The target was the SpoOB alpha-helical domain-containing protein from Thermoanaerobacterium.

Target sequence (residues cited without a prefix): MTKNDEEYLIEYINLKRHEYINDLQVLLGYAQLGKTDKIFEYIQKVIDKSNDERTVFNSGMDNIMKYIKNKIEDN

Starting antibody Fv (heavy chain H: and light chain L:, each numbered sequentially): VH: EVQLVESGGGLIQPGGSLRLSCAASGLTLSSNLMSWVRQAPGKGLEWVSVIGIDGRINYADSVKGRFTISRDNSKNTLYLQMNSLRAEDTAVYYCARYYADDVSWGQGTLVTVSS VL: DIQMTQSPSSLSASVGDRVTITCQASQDVQDNVNWYQQKPGKAPKLLIYDADKLYTGVPSRFSGSGSGTDFTFTISSLQPEDIATYYCQQLLTFPLTFGQGTRLEIK

Co-folded model of the target and the binder:
């Protein structure tokens, strides 16, 4: 039985929520540890990742769904 | 120079309570991540609890509900209140401070839980 | 929780030998690994931070490498004073878990 697009979208939303929480927890940990250089590096990494995804999500539903399916299957 | 000195260890019966102290000098305790780490005789290091600079607290599952970490900023002292002690809590207890590239450790204080 | 699996549990080596200890994380911890030396009856001492950076005052025969899940700690030429137990620790997420330790002895 194949997943439909709605199931992929729900899985992606859950994946992104987990990633957001993880990114914030990592930054909080670096702040607690006083590792300022790691904070700057990690924030830039998150910004770069978000910019890459913005381009995909501006490119139409077919491309968006292809990206989401690949990300879920690669995860 | 950072110094951490633990105290309050001793012999206690199962079910008893004990409060450990970690007196800090050369640092401001509230500006650092502070942790308790224990080591059972002949065994490895086990993370116990942490208090962050923002006051957030985490515990190892093995001690959650029985141990309470706290700090008194006016005395620059970290505490571990240990209740409902069990034989498996027998260990040397270290306090540790994490800041940037450094981790500082105290000398440890021994807690023995035995009938 | 992130598990740190350290190996070997113990080893014996001769003065002058190259010694290698490994640590594997159950999840990607990036470079957030410390290595500690602990001598009997003493508190641990930090040797390596951020996987491969030598802590101030630590002899250059100690080194670390790795990123992600696989980490290696190396003593390039074992000295008598290096008899100790060595631990890795991940510092990416709480709890800040330790490896089980490696007891190093001189033959």

Every structure and binding outcome described here was computed, and none was measured.

Round 1 tried L:N32W, replacing an asparagine that lay against the target's Tyr30 and hydrogen-bonded to both Tyr30 and Lys38. Once the swap was made, the predicted interaction was undermined. No reliable pose emerged, possibly because the indole was too large for this polar site.

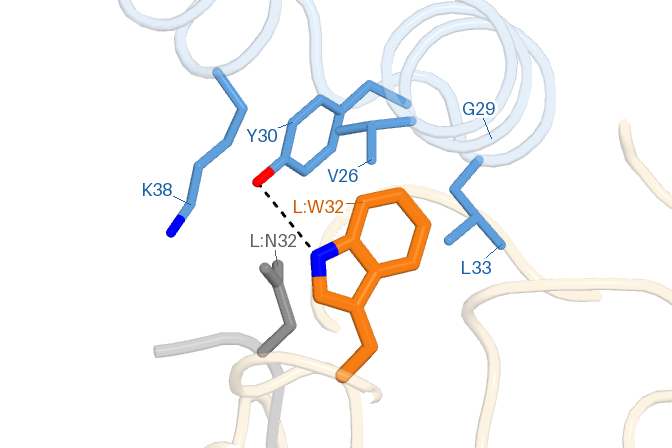
L:N32W near Tyr30, Leu33 and Lys38, with the old side chain gray, the new one orange and target residues blue. Only one of the repeated predictions is pictured each time, with dashes for its possible hydrogen bonds; the text goes by what most predictions agree on, which may be fewer bonds.

Round 2 combined L:N32D/L:L92F, changing the same asparagine and a leucine that touched Val26. With this pair, predicted binding improved, and the design became the baseline. L:Asp32 kept the Tyr30 contacts and formed a salt bridge with Lys38, while L:Phe92 reached both Val26 and Tyr42. Charge pairing, broader aromatic packing or both could have been responsible.

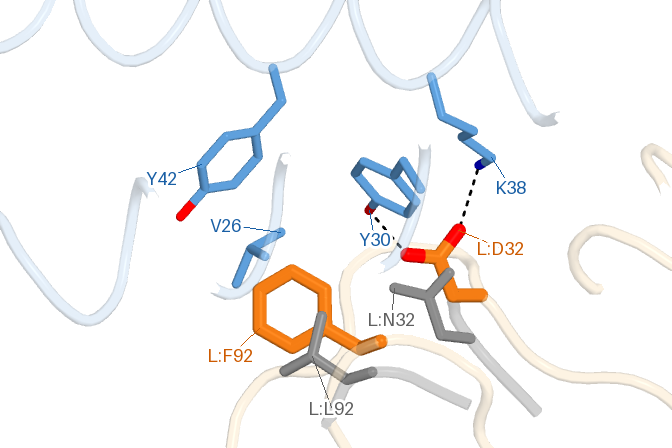
L:N32D/L:L92F with Val26, Tyr30, Lys38 and Tyr42.

Round 3 tried H:A100G/L:F92V. The alanine had made a backbone-to-backbone hydrogen bond with Leu33, and the phenylalanine had covered Val26 and Tyr42. The binder ended up binding far worse in the model and could not be placed with confidence. Glycine may have loosened the loop, or valine may have been too short.

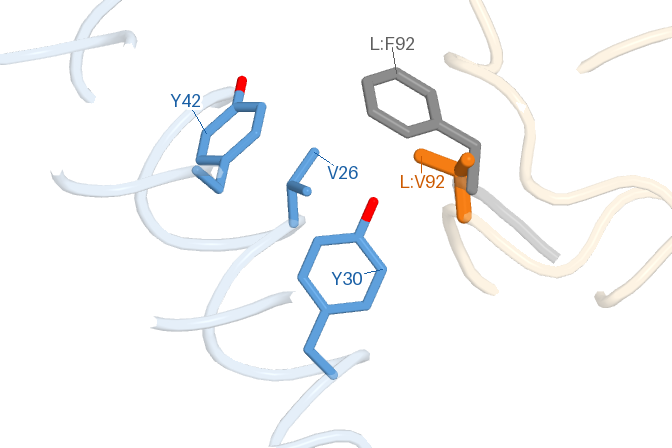
L:F92V with Val26, Tyr30 and Tyr42.

Round 4 made H:Y99D/L:D32W, removing a tyrosine that rested on Gly34 and the aspartate that held Tyr30 and Lys38. The computed call was that binding was sharply down. No dependable pose remained. Tryptophan had already been unfavorable here on its own, though the heavy-chain swap may have contributed.

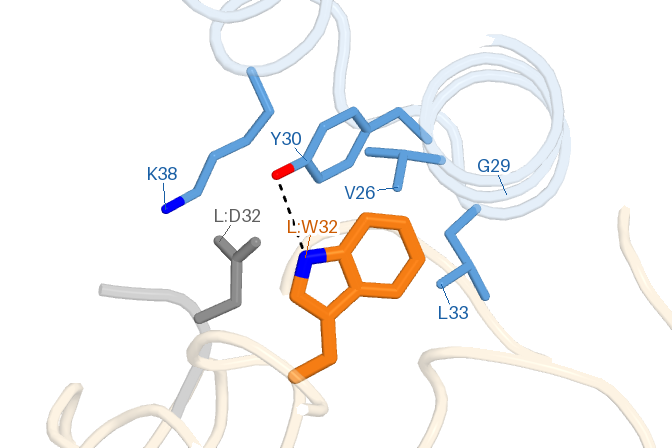
L:D32W with Tyr30, Leu33 and Lys38.

In round 5, L:D31W replaced another aspartate salt-bridged to Lys38. The predicted outcome for binding was a steep decline. The complex became uncertain, plausibly because a bulky neutral ring could not stand in for a charge partner of the lysine.

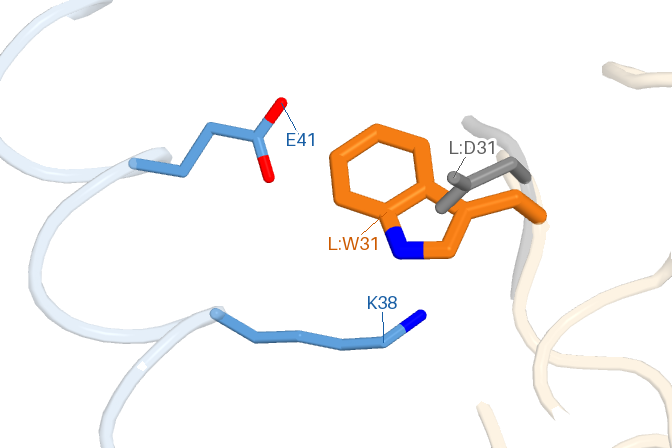
L:D31W with Lys38 and Glu41.

Round 6 introduced H:D101Y, where the aspartate only grazed Lys35. The swap left a stronger predicted binder and was carried forward. H:Tyr101 lay against Lys35, Asp37 and Lys38 and hydrogen-bonded to Asp37. These gains apparently outweighed the loss of a salt bridge between L:Asp50 and Lys35, perhaps because an aromatic ring suits the long aliphatic stems of lysines.

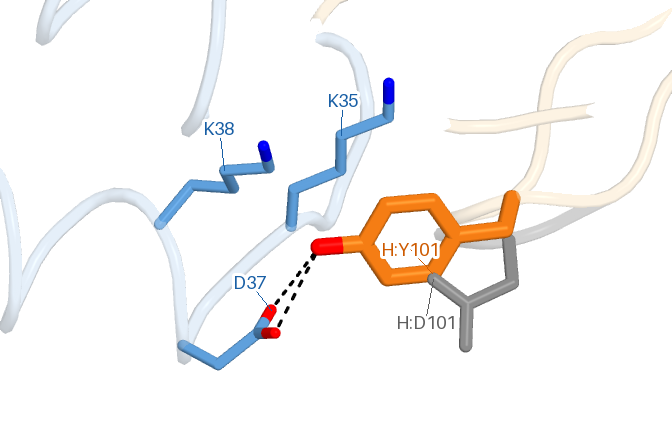
H:D101Y with Lys35, Asp37 and Lys38.

Round 7 tried H:Y101E/L:D32E, altering that new tyrosine and the aspartate engaging Tyr30 and Lys38. Once both swaps were made, the modelled interaction was severely undermined, with no trustworthy pose. H:Glu101 may have been repelled by Asp37, and L:Glu32 may have been too long despite keeping the charge.

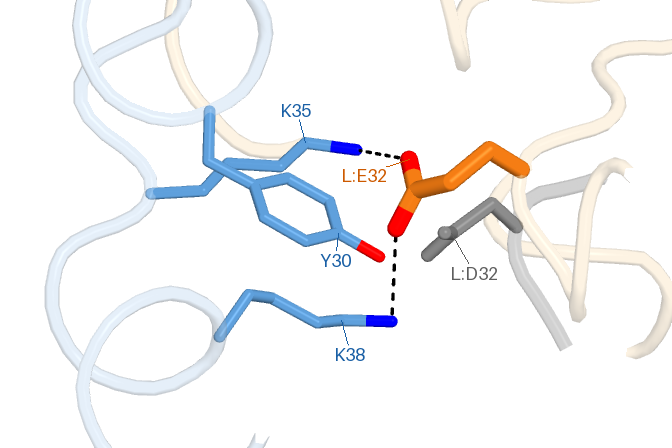
L:D32E with Tyr30, Lys35 and Lys38.

Round 8 made H:Y101D/L:F92I, removing one ring from Lys35, Asp37 and Lys38 and another from Val26 and Tyr42. With these swaps, predicted binding weakened. H:Asp101 found no steady partner and L:Ile92 reached only Val26. L:Asp50 regained its bridge to Lys35, which seemingly could not make up for the lost contacts.

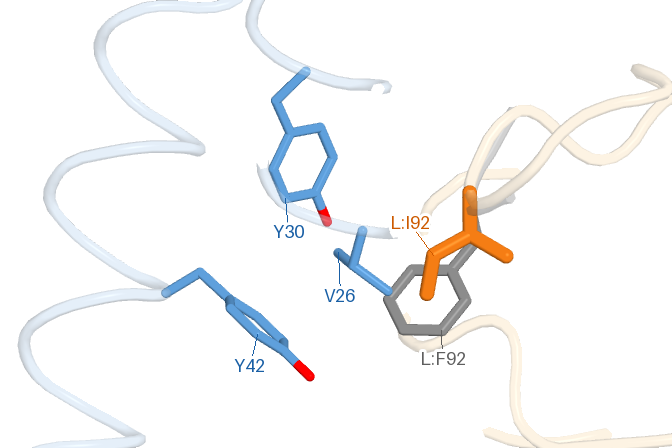
L:F92I with Val26, Tyr30 and Tyr42.

Round 9 tested H:Y99L, at a tyrosine that now only brushed Leu33. The binder ended up with far worse predicted binding and no credible placement. So slight a contact did not explain the result, though the ring may have supported the shape of CDR-H3.

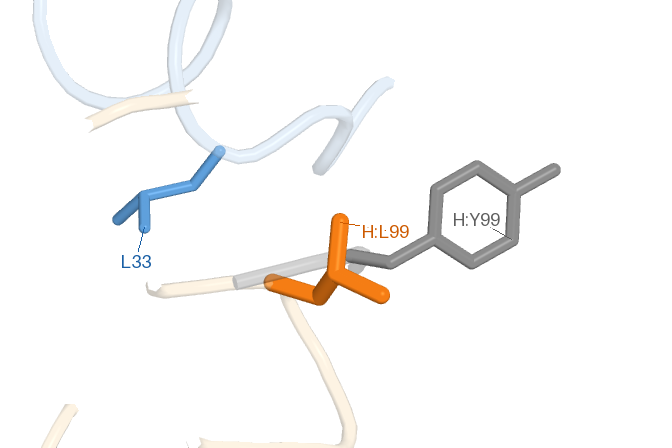
H:Y99L with the target's Leu33.

Round 10 applied H:Y98Q to the neighboring tyrosine, which pressed against Leu33. The call from the model was that binding was far down. No firm pose was found, suggesting that a flexible, polar glutamine was a poor substitute for an aromatic face beside that leucine.

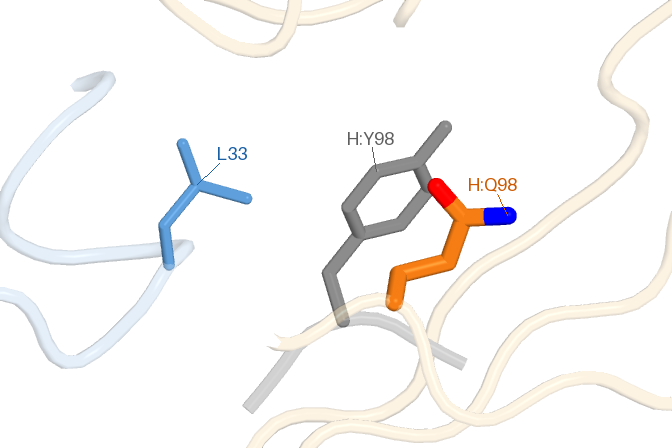
H:Y98Q with the target's Leu33.

In round 11, H:Y101L replaced the tyrosine spanning Lys35, Asp37 and Lys38. The computed outcome was a large decline in binding. The pose was unresolved. Leucine offered neither a flat ring nor a hydroxyl, so hydrophobicity alone appeared insufficient here.

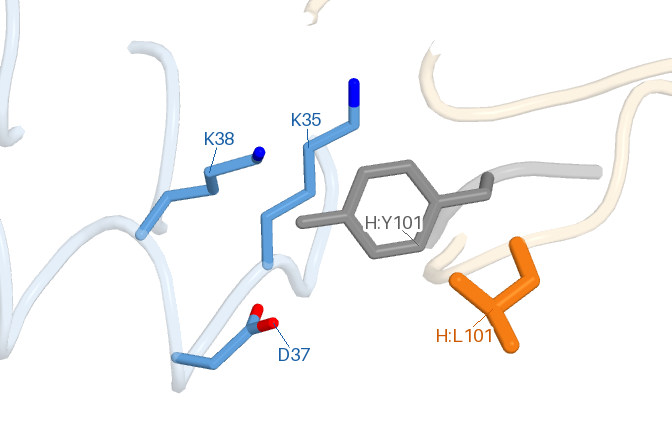
H:Y101L with Lys35, Asp37 and Lys38.

Round 12 tried H:Y99P, again at the tyrosine in faint contact with Leu33. This left a weaker predicted binder. Proline made no lasting target contact. H:Arg56 gained packing against Leu28 and Gln32, but H:Ile53 lost its backbone hydrogen bond to Gln32 and L:Leu91 came away from Leu33, hinting that an altered loop had shifted the wider interface.

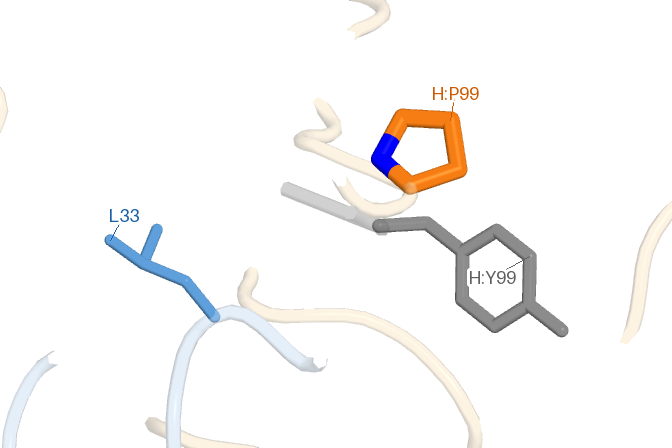
H:Y99P with the target's Leu33.

Round 13 made L:L91V, shortening a leucine that sat against Leu33. Once it was made, the predicted interaction was roughly preserved, and the baseline stayed unchanged. Valine only skimmed Leu33 and Lys35. L:Phe92 gained contact with Tyr30 while L:Asp31 lost its bridge to Lys38, so gains and losses may have balanced.

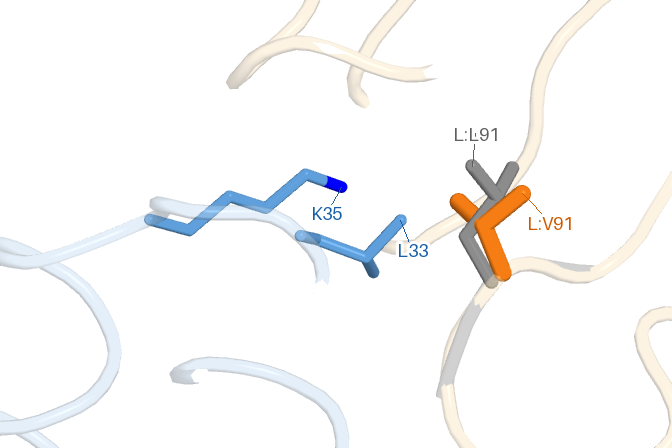
L:L91V with Leu33 and Lys35.

Round 14 paired L:L91W/L:L96V, at two leucines that met Leu33, the first firmly and the second marginally. With both swaps, expected binding weakened greatly, and no convincing complex formed. Crowding by tryptophan was a plausible cause, but neither swap was tested alone.

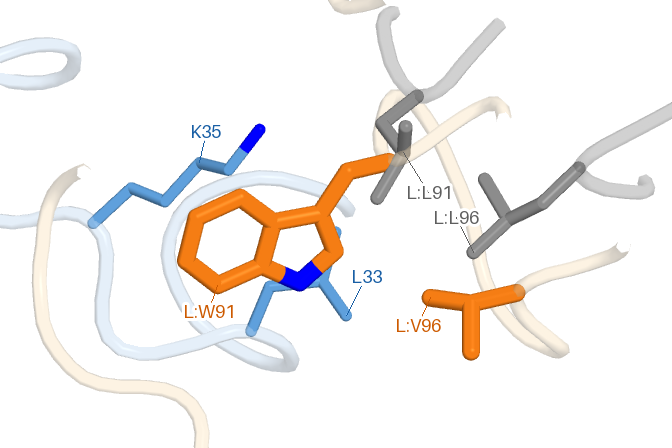
L:L91W/L:L96V with Leu33 and Lys35.

Round 15 tried H:Y101F, deleting the hydroxyl of the tyrosine that lay along Lys35 and Lys38 and hydrogen-bonded to Asp37. The binder ended up binding far worse in the prediction, without a reliable pose. This pointed to the hydrogen bond as important, although it did not fully explain the drop, since aspartate had allowed a pose without that bond.

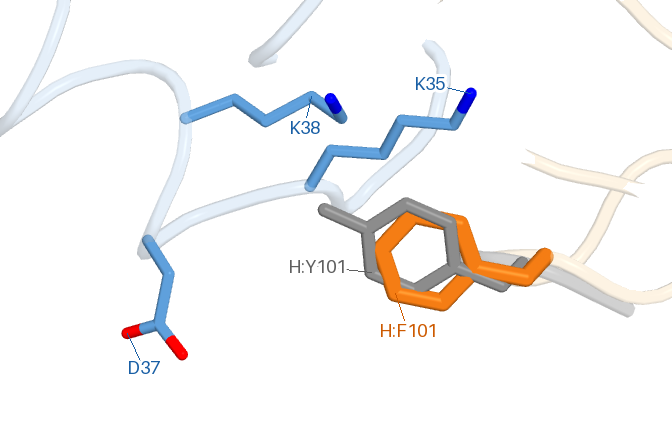
H:Y101F with Lys35, Asp37 and Lys38.

Round 16 introduced L:T93L, where threonine scarcely reached Val26. The computed call was that binding was up, and the swap joined the baseline. L:Leu93 settled against Gln25 and Val26, probably because its longer nonpolar side chain covered helix surface that threonine had left open.

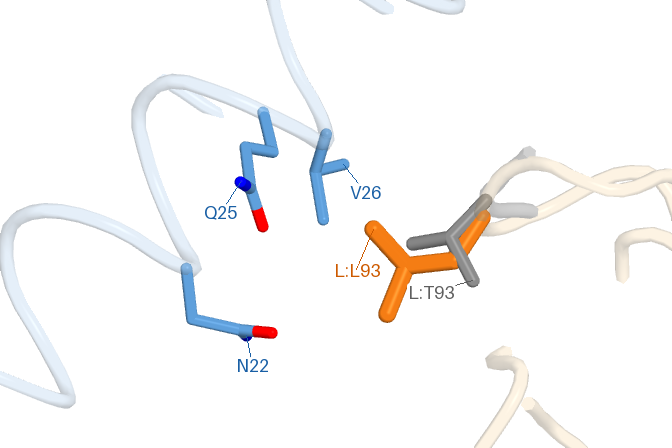
L:T93L with Asn22, Gln25 and Val26.

In round 17, L:F94Y added a hydroxyl to the ring lying over Gly29. The predicted outcome for binding was a decline. Tyrosine kept the Gly29 contact and added both packing and a hydrogen bond with Gln32, so the contacts did not account for the result. The cost of stripping water from the hydroxyl was one possibility.

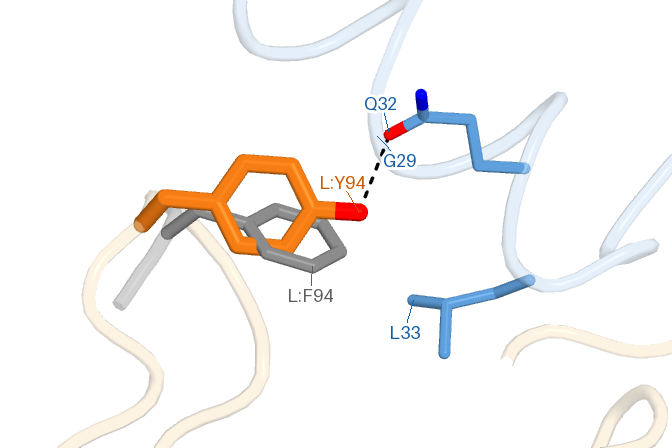
L:F94Y with Gly29, Gln32 and Leu33.

Round 18 tested H:L33I, at a leucine nestled against the target's Gln32 and Leu33. The swap left a weaker binder in the model. Isoleucine kept both contacts, but L:Leu91 lost its packing against Leu33. Branching nearer the backbone may have nudged the fit between the partners.

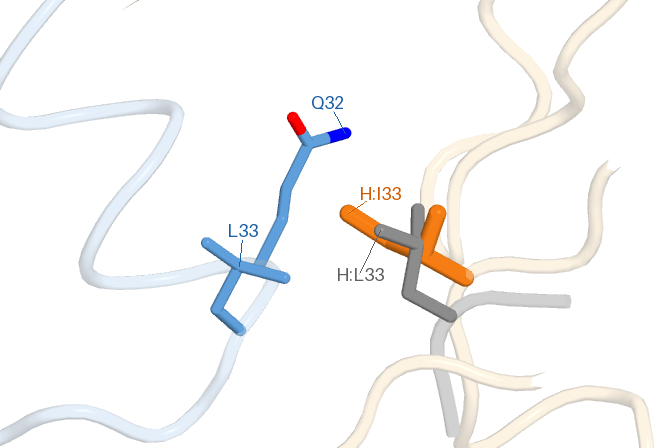
H:L33I with the target's Gln32 and Leu33.

The best design overall was the baseline from round 16, carrying H:D101Y/L:N32D/L:L92F/L:T93L. It was predicted to bind far better than the starting design, and its interface was modelled with moderate confidence.

Final sequence: VH: EVQLVESGGGLIQPGGSLRLSCAASGLTLSSNLMSWVRQAPGKGLEWVSVIGIDGRINYADSVKGRFTISRDNSKNTLYLQMNSLRAEDTAVYYCARYYAYDVSWGQGTLVTVSS VL: DIQMTQSPSSLSASVGDRVTITCQASQDVQDDVNWYQQKPGKAPKLLIYDADKLYTGVPSRFSGSGSGTDFTFTISSLQPEDIATYYCQQLFLFPLTFGQGTRLEIK

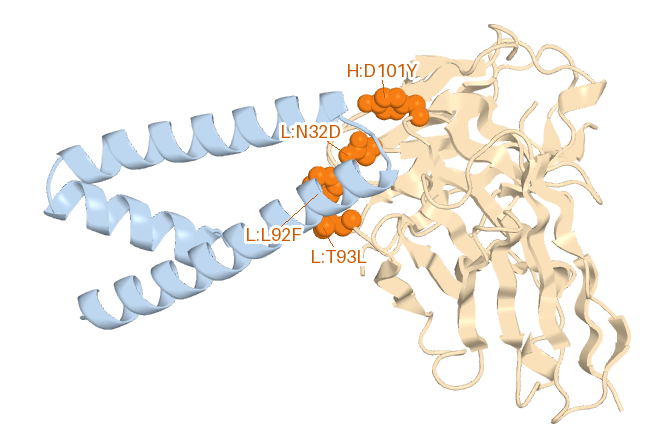
The final complex, with the target pale blue, the binder pale orange and side chains that differ from the start as orange spheres.

The predictions favored a binder that met this helical target with close nonpolar packing and well-placed acids. The target's Leu33 was best surrounded by H:Leu33, H:Tyr98 and L:Leu91, where valine was also tolerated, with the backbone of H:Ala100 bonded to it and H:Asp54 bonded to neighboring Gln32. Lys38 was best served by L:Asp31, L:Asp32 and L:Asp50, with the short L:Asp32 also engaging Tyr30. Along Gln25, Val26, Gly29 and Tyr42, the models preferred sizable hydrophobic side chains in L:Phe92, L:Leu93 and L:Phe94. Beside Lys35 and Asp37 they favored H:Tyr101, with both its ring and its hydroxyl.

The predictions disfavored tryptophan in place of L:Asp31 or L:Asp32, purely nonpolar substitutes for H:Tyr101, and the replacements tried for H:Tyr98 and H:Tyr99, even though the latter hardly met the target. Even the conservative swaps H:L33I and L:F94Y lowered predicted binding, so a similar shape or an extra hydrogen bond was no assurance of a better fit.